Side-chain edits in a nanobody modelled against an FAD/NAD(P)-binding protein

The target is an FAD/NAD(P)-binding domain-containing protein from the Patescibacteria group.

Target sequence: MLDVAIIGAGAAGLTAALYAKLYQLETICIGDKIGGKLVTAPFIIDYPGIKGISGKDFISTLNAQLTELGVSVMENSVATIAVKEGASTSFTLTTTDQQTYEARAVLLCTGNPNKQSNSRTTRLAKQLNLADKQGLLIINENFMTSRPGIFAAGDCLIYPFSLEQLTTTVASAVQATAYIFEYVKGKHAPIMWGKAAIPRLFVERKSYVIPSGAAEGTCSTDS

Starting nanobody, numbered sequentially along the chain: QVQLQESGGGLVQAGGSLRLTCALSERTISKLSTGWFRQPPGKEREFVASLTGSSGIEHYTDSVKGRFTISRDNAENTLYLQMNSLKTEDTAVYYCAASRVLAAYRLELYQYWGQGTQVTVSS

Computed backbone of the complex, before any changes:
């Protein structure tokens, strides 16, 4: 049983996969195209802290981060998501090539439907009977859709949660993943700043553990 | 199951060019992480180049940047490595590899391997 299955491998999906692994969630990221539409962006000038970078180079760097962490990211298409009701809700994801995955939570990072009835967002929203406005997904403050356990991030979100900007896409993925951690683990996601960031500086694979030190992830930062 | 078959290795003089070919048994190359690795004489297998799924994002080890080009033909289900300006230190057995997951330069994430093809660069 996975903690979360992430649908979509664009900027939002890959960012969520990174954070889910840093939070030590059992995770898979499944998308039609690793890098999504960002791969075709010729030059990005509006990501604060980066002077300028092509979409391909941005995704190349993100792919390197994910492979360092050993996150399972695969290029495939999710055909169906079946809801398993019970004492706790879970989800069965089936790919177009008949592989199945079980998850406690689902994160939709499927992008803007662009009024296309066959878009990934539209197809999955219809299948799951998700609340939407003009095909864009409605979420609460925890990035949860109208269906408990199904979250959404990135350009599939209704305004103002999506501005179709790389920065808001990345931010929504991080926020959604933190709330998924809370949903699955029953506690706030750990704070990654400070001493907790030290293991992320180690590139050695054999001892790759994110420490949850006494100062990290405490409620003392919840002001 | 994915099966891989390398070809195009051989003996070449330094400064020369060679093109390696890897035929895959399944017509799914566009959905796979694919790459080339090499094992120099007496050394461990090392990363050369990779090509990410349908996005086609390329990664290269520093020593081959500007000299080697990874590419593929999705219709023929074939991966290529064009090697230009060859050096004696490029002498190795070259392996193509594939993975159903994002693998980039991480050898241990590659699930399927060819048998290798020898490349020898003489001075």
């Amino acid at each position: 049983m996975l903690d979360v299955a992430i649908i979509g491998a664009g900027a939002a999906g890959l960012t969520a996969a990174l954070y889910a692994k840093l939070y030590q969630l059992e995770t898979i990221c499944i998308g039609d195209k690793i890098g999504g539409k960002l791969v075709t962006a010729p030059f990005i000038i509006d990501y604060p802290g980066i002077k300028g970078i092509s979409g391909k180079d941005f995704i190349s760097t993100l792919n390197a981060q994910l492979t360092e962490l050993g996150v399972s990211v695969m290029e495939n298409s999710v055909a169906t998501i079946a809801v398993k009701e019970g004492a706790s809700t879970s989800f069965t994801l089936t790919t177009t090539d008949q592989q199945t995955y079980e998850a406690r939570a689902v994160l939709l990072c499927t992008g803007n439907p662009n009024k296309q009835s066959n878009s990934r967002t539209t197809r999955l929203a219809k299948q799951l009977n998700l609340a939407d406005k003009q095909g864009l997904l409605i979420i609460n403050e925890n990035f949860m859709t109208s269906r408990p356990g199904i979250f959404a991030a990135g350009d599939c979100l209704i305004y103002p949660f999506s501005l179709e900007q790389l920065t808001t896409t990345v931010a929504s993925a991080v926020q959604a993943t933190a709330y998924i951690f809370e949903y699955v683990k029953g506690k706030h996601a750990p704070i990654m700043w400070g001493k907790a960031a030290i293991p992320r500086l180690f590139v050695e694979r054999k001892s790759y553990v994110i420490p949850s030190g006494a100062a990290e992830g405490t409620c003392s930062t919840d002001s | 199951q994915v099966q891989l078959q390398e070809s195009g290795g051989g003996l070449v003089q330094a400064g020369g060019s060679l093109r390696l070919t890897c035929a895959l048994s399944e017509r799914t190359i566009s959905k796979l992480s694919t790459g080339w690795f090499r094992q120099p004489p007496g050394k461990e297998r090392e990363f050369v180049a990779s090509l990410t799924g349908s996005s086609g994002i390329e990664h290269y080890t520093d020593s081959v940047k500007g000299r080697f080009t990874i590419s593929r033909d999705n219709a023929e289900n074939t991966l290529y490595l064009q090697m230009n300006s060859l050096k004696t230190e490029d002498t190795a057995v070259y392996y193509c590899a594939a993975s159903r997951v994002l693998a980039a330069y991480r050898l241990e994430l590659y699930q399927y391997w060819g048998q290798g093809t020898q490349v020898t660069v003489s001075s």

All structures and effects described here come from computation, and none has been measured by experiment.

The first candidate combines S to Y at position 30 in CDR1, G to K at position 53 in CDR2 and A to S at position 103 in CDR3, which together greatly hurt predicted binding. Originally, binder S30 and G53 only graze target E75, and binder A103 grazes target T67. The candidate cannot be placed reliably on the target. The larger side chains may crowd the area around E75, but no single edit can be blamed, and the starting design is kept.

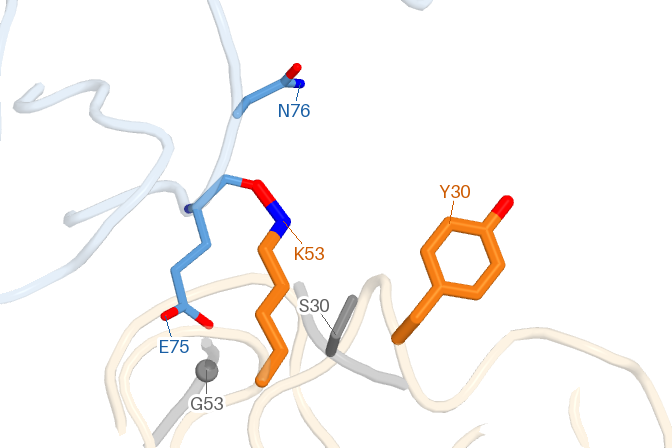
G to K at position 53 and S to Y at position 30 near target E75 and N76, with old side chains in gray, new ones in orange and target residues in blue. These views use one predicted model apiece and draw its polar contacts as dashes; the text follows the consensus of the predictions, so the two can differ.

After two CDR3 edits, R to K at position 106 and L to R at position 109, predicted affinity stands above that of the starting design. Binder K106 rests against target T67 and E68, giving up the arginine's hydrogen bonds to their backbone. Binder R109 trades the leucine's contact with T67 for packing on target G70 and hydrogen bonds to the backbone of G70 and V71. Arginine's long reach and hydrogen-bond donors plausibly suit this loop just beyond the target helix. Both edits are carried forward.

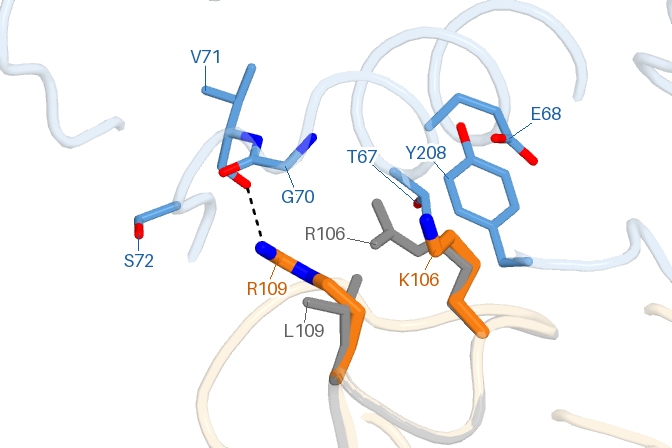
R to K at position 106 and L to R at position 109 beside target T67, E68, G70 and V71, with the old binder laid onto the new pose.

With S to Y at position 30 and I to T at position 57 in CDR2, modelled binding appears greatly diminished. Binder I57 lies against target K56, I59 and S60, a contact that the smaller, more polar threonine may serve poorly. No dependable pose emerges, however, and the tyrosine shared with the first candidate is also a suspect. Neither edit is kept.

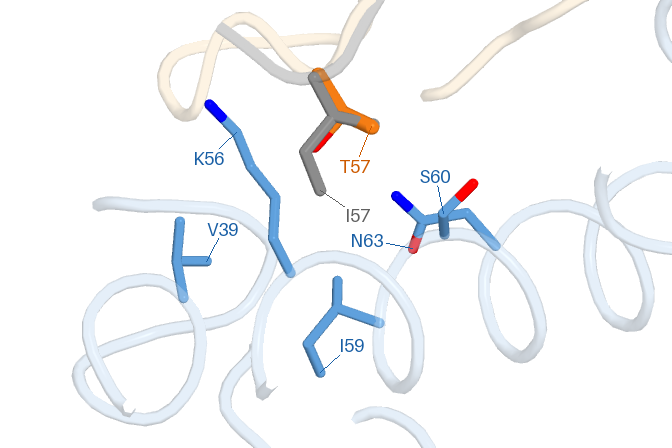
I to T at position 57 near target K56, I59 and S60, with the variant laid onto the earlier design's pose.

Together, S to I at position 30 and G to E at position 53 are expected to leave the binder holding the target less tightly. Binder I30 finds no lasting contact, while binder E53 brings a negative charge close to target E75. Packing by other binder residues on target K33, I34 and K56 also disappears. Charge repulsion is a likely contributor, and the pair is dropped.

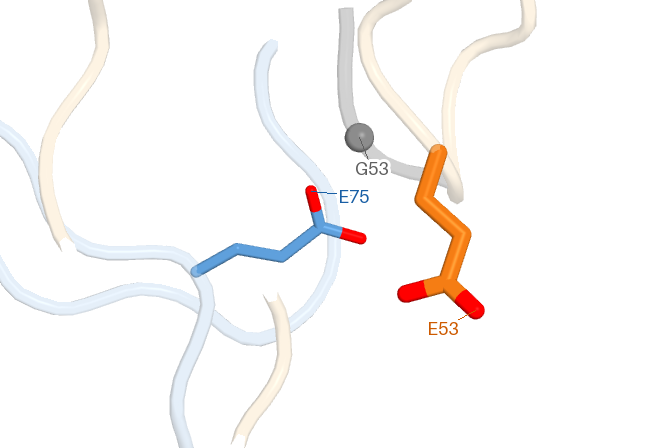
G to E at position 53 beside target E75.

The next candidate carries T to N at position 52 in CDR2 and is predicted to bind more weakly than the best design so far. Binder T52 packs against target I34, whereas asparagine makes no consistent contact and the pose shifts. Threonine's methyl group probably suits this nonpolar neighbour better than an amide does, so T52 stays.

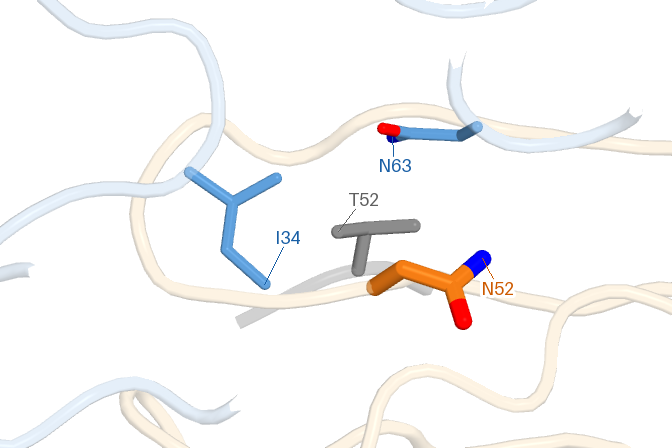
T to N at position 52 near target I34 and N63.

For the variant with R to K at position 109, computed binding is weaker than that of the best design so far. Lysine merely brushes target G70, V71 and S72, and the arginine's backbone hydrogen bonds are gone. Since both residues are positive, the shape and bonding of the guanidinium group seem to matter beyond charge. Arginine is retained.

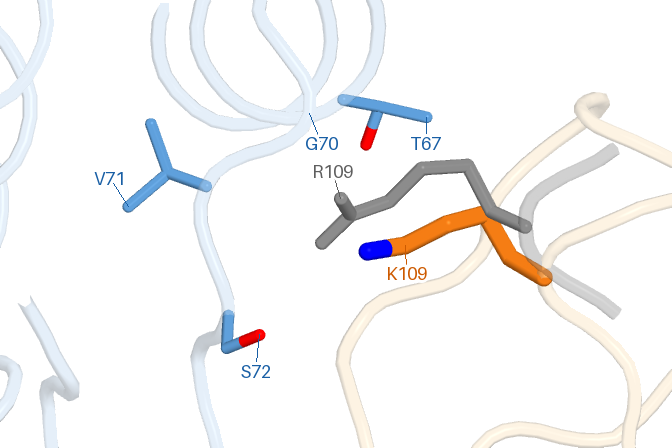
R to K at position 109 near target G70, V71 and S72.

The edit A to L at position 104 in CDR3 helps predicted binding. Alanine contacts only target T67, while leucine spreads across N63, A64 and T67 on the same helix, and this wider packing probably explains the gain. Elsewhere, binder K31 gains a hydrogen bond to the backbone of target D32, although binder S55 loses its contacts with target K33 and I34, and binder I57 leaves target S60. The leucine is carried forward.

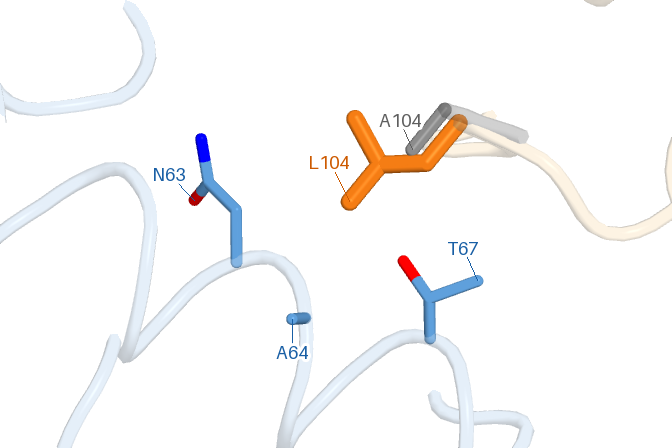
A to L at position 104 against target N63, A64 and T67.

After S to E at position 55 in CDR2, predicted affinity falls below that of the best design so far. Glutamate keeps the serine's contact with target V39 and adds packing and a salt bridge with target K33. However, binder K31 loses its new hydrogen bond, binder I57 leaves target K56 and binder L102 leaves target I34. The salt bridge apparently cannot offset these losses, and the edit is discarded.

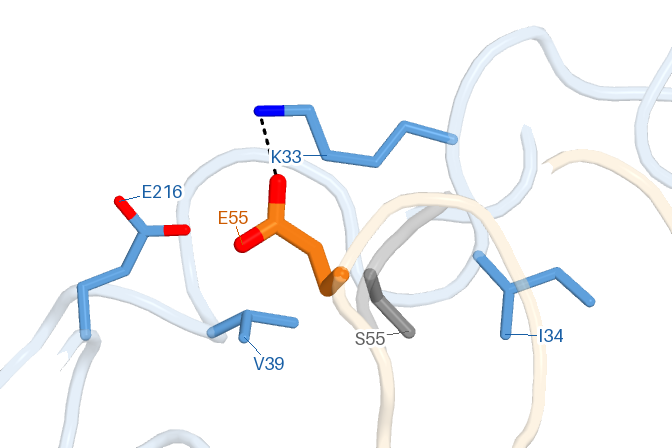
S to E at position 55 near target K33, I34 and V39.

In the presence of R to G at position 109, modelled binding appears diminished. Without a side chain, this position no longer reaches target G70 and V71, and binder K31 also loses contact with target D32 and E75. Gains at binder S55, I57 and Y105 do not appear to compensate. As with lysine, the result argues for the arginine, which stays.

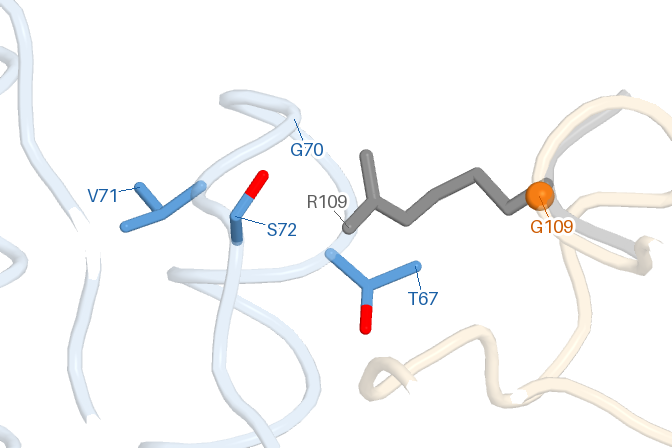
R to G at position 109 near target T67, G70 and V71.

Three edits, G to P at position 53, S to Y at position 55 and K to H at position 106, are expected to leave the binder holding the target more tightly. Binder P53 packs on target I34 and E75, where glycine hardly made contact. Binder Y55 extends from target V39 across K33, I34 and G36 and hydrogen-bonds to the G36 backbone. Binder H106 still packs on target T67 and E68, but exchanges the salt bridge that lysine had formed with E68 for a hydrogen bond to T67. The added ring packing plausibly outweighs the hydrogen bonds lost by binder H59 and Y105, though the credit cannot be divided. All three edits are carried forward.

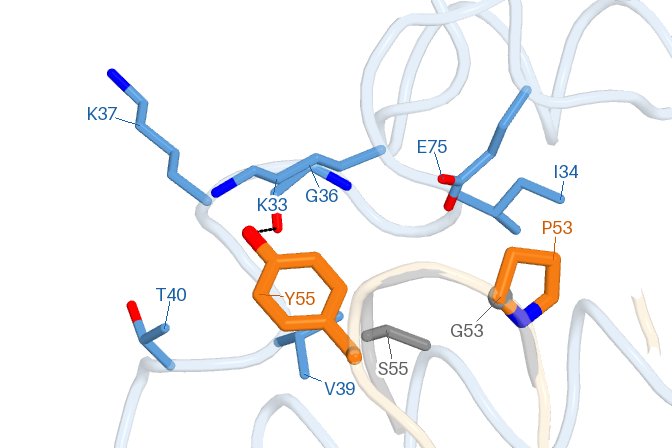
S to Y at position 55 and G to P at position 53 among target K33, I34, G36, V39 and E75.

With Y to D at position 55 alone, the candidate is predicted to bind far more weakly than the best design so far. Aspartate forms a salt bridge with target K33 and still touches V39, but loses the contacts with I34 and G36, and the pose shifts. Together with the glutamate result, this suggests that broad coverage by a ring is worth more here than pairing with K33. Tyrosine is retained.

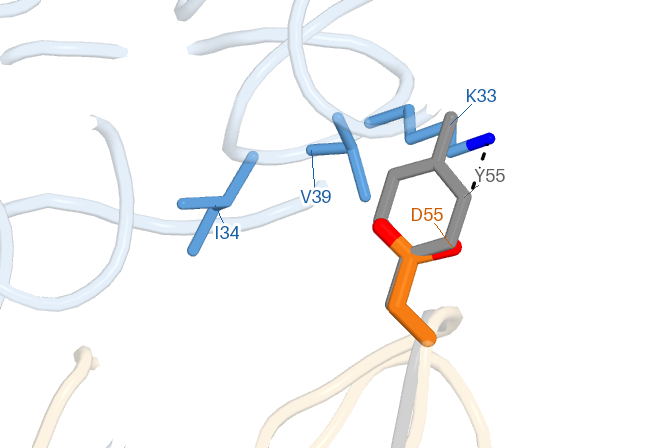
Y to D at position 55 near target K33, I34 and V39, with the old binder laid onto the new pose.

For the variant with P to Y at position 53 and Y to G at position 55, computed binding is much weaker than that of the best design so far. Binder Y53 packs on target E75 and makes a backbone hydrogen bond to it, but lacks the proline's contact with I34. Binder G55 has no stable contact, and the binder moves on the target. A tyrosine at 53 seems unable to replace the one at 55, and both edits are dropped.

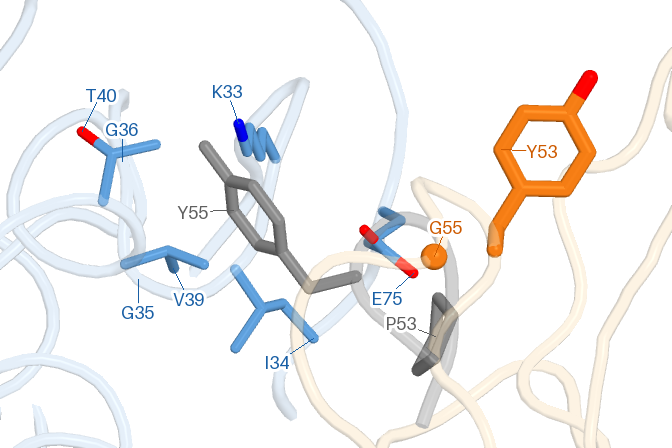
Y to G at position 55 and P to Y at position 53 near target K33, I34, G36, V39 and E75.

A set of CDR3 edits, L to V at position 104, H to Y at position 106 and R to T at position 109, greatly hurts predicted binding. The shorter valine loses target A64, the tyrosine lacks the histidine's hydrogen bond to target T67, and the threonine gives up target T67, G70 and V71. In a shifted pose, binder Y106 and T109 both touch target Y208, which apparently does not make up for these losses. The set is not kept.

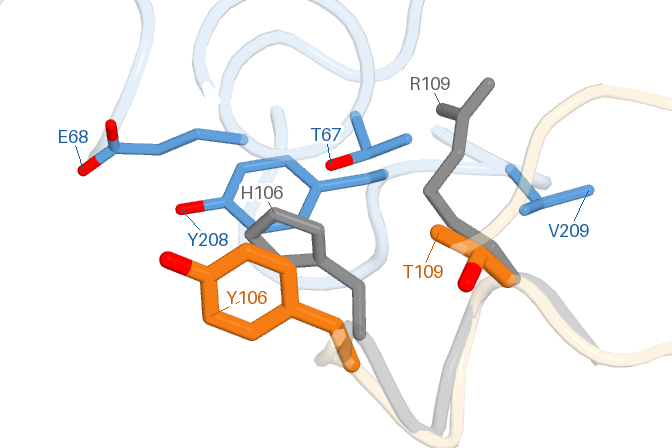
H to Y at position 106 and R to T at position 109 near target T67, E68 and Y208, with the old binder laid onto the new pose.

After A to E at position 103 and H to V at position 106, predicted affinity stands below that of the best design so far. Binder E103 packs on target T67, which alanine only grazed, but binder V106 loses the histidine's hold on target T67 and E68. Binder H59 and Y105 regain their hydrogen bonds, so the contacts give a mixed picture. Valine may be too short and nonpolar for this site, and the pair is discarded.

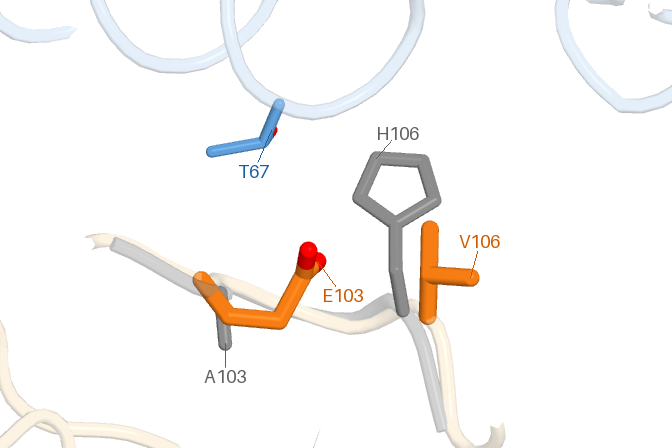
H to V at position 106 and A to E at position 103 near target T67, with the old binder laid onto the new pose.

In the presence of L to R at position 102 in CDR3, modelled binding appears greatly diminished. Binder L102 sits among target I34, N63, T67 and V73, and its backbone hydrogen-bonds to that of V73. With arginine, no credible pose is found, probably because a long, charged side chain fits poorly in this partly hydrophobic site. Leucine stays.

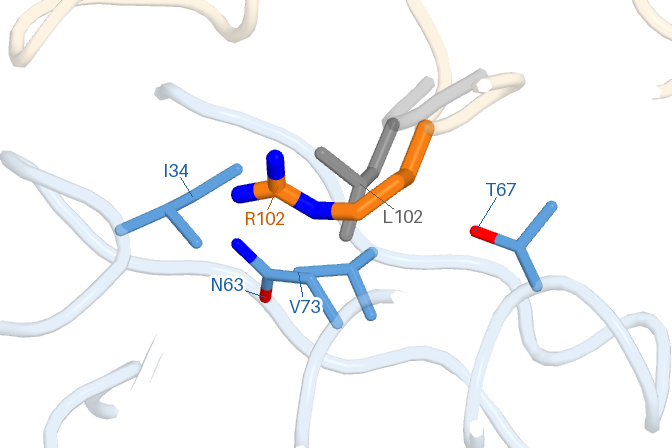
L to R at position 102 among target I34, N63, T67 and V73.

Together, K to R at position 31 in CDR1, L to T at position 102 and L to P at position 104 are expected to leave the binder holding the target far less tightly. These edits replace a lysine that rests on target E75 and both leucines that pack against the target helix, and the resulting placement is unreliable. Lost leucine packing is a plausible cause, and proline may also distort CDR3, but the effects cannot be separated. None of these edits is kept.

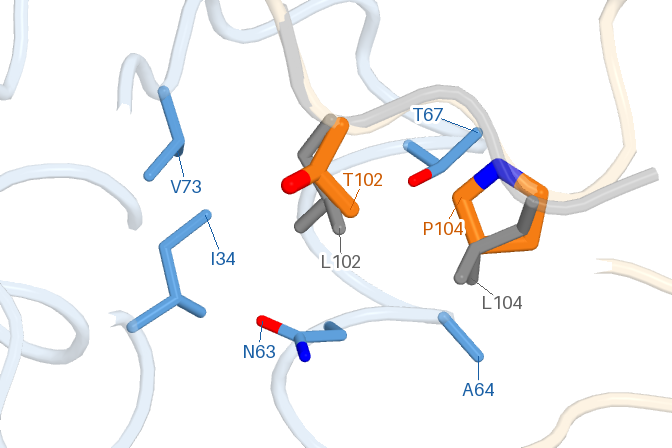
L to T at position 102 and L to P at position 104 near target I34, N63, A64, T67 and V73.

The best design overall carries P53, Y55, L104, H106 and R109. It is predicted to bind far better than the starting nanobody, and its interface is modelled with confidence.

Final sequence: QVQLQESGGGLVQAGGSLRLTCALSERTISKLSTGWFRQPPGKEREFVASLTPSYGIEHYTDSVKGRFTISRDNAENTLYLQMNSLKTEDTAVYYCAASRVLALYHLERYQYWGQGTQVTVSS

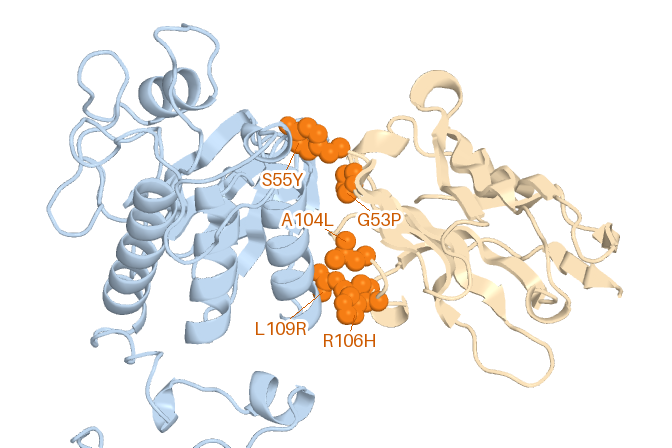
The whole final complex, with the target in pale blue, the binder in pale orange and the side chains that differ from the start as orange spheres.

Against this target, the predictions favor a binder whose CDR3 packs along the helix from N63 to E68 while its CDR2 covers the stretch from K33 to V39. In CDR3, they favor leucine at 102 between target I34 and V73, leucine at 104 across the helix, and arginine at 109 to hydrogen-bond to the backbone of the following target loop. In CDR2, they favor threonine over asparagine at 52, and tyrosine at 55 for broad packing and a hydrogen bond to target G36. Proline at 53 and histidine at 106 fit well, although each is supported only in combination with other edits. Binder S54, hydrogen-bonded to target E75, and binder I57, packed on target K56, also contribute to the modelled interface.

The predictions disfavor acidic residues at 55, even when they form a salt bridge, as well as arginine at 102 and lysine or glycine at 109. Less certainly, because these edits never appear alone, they also disfavor bulky residues at 30, a negative charge at 53 beside target E75, and valine at 106.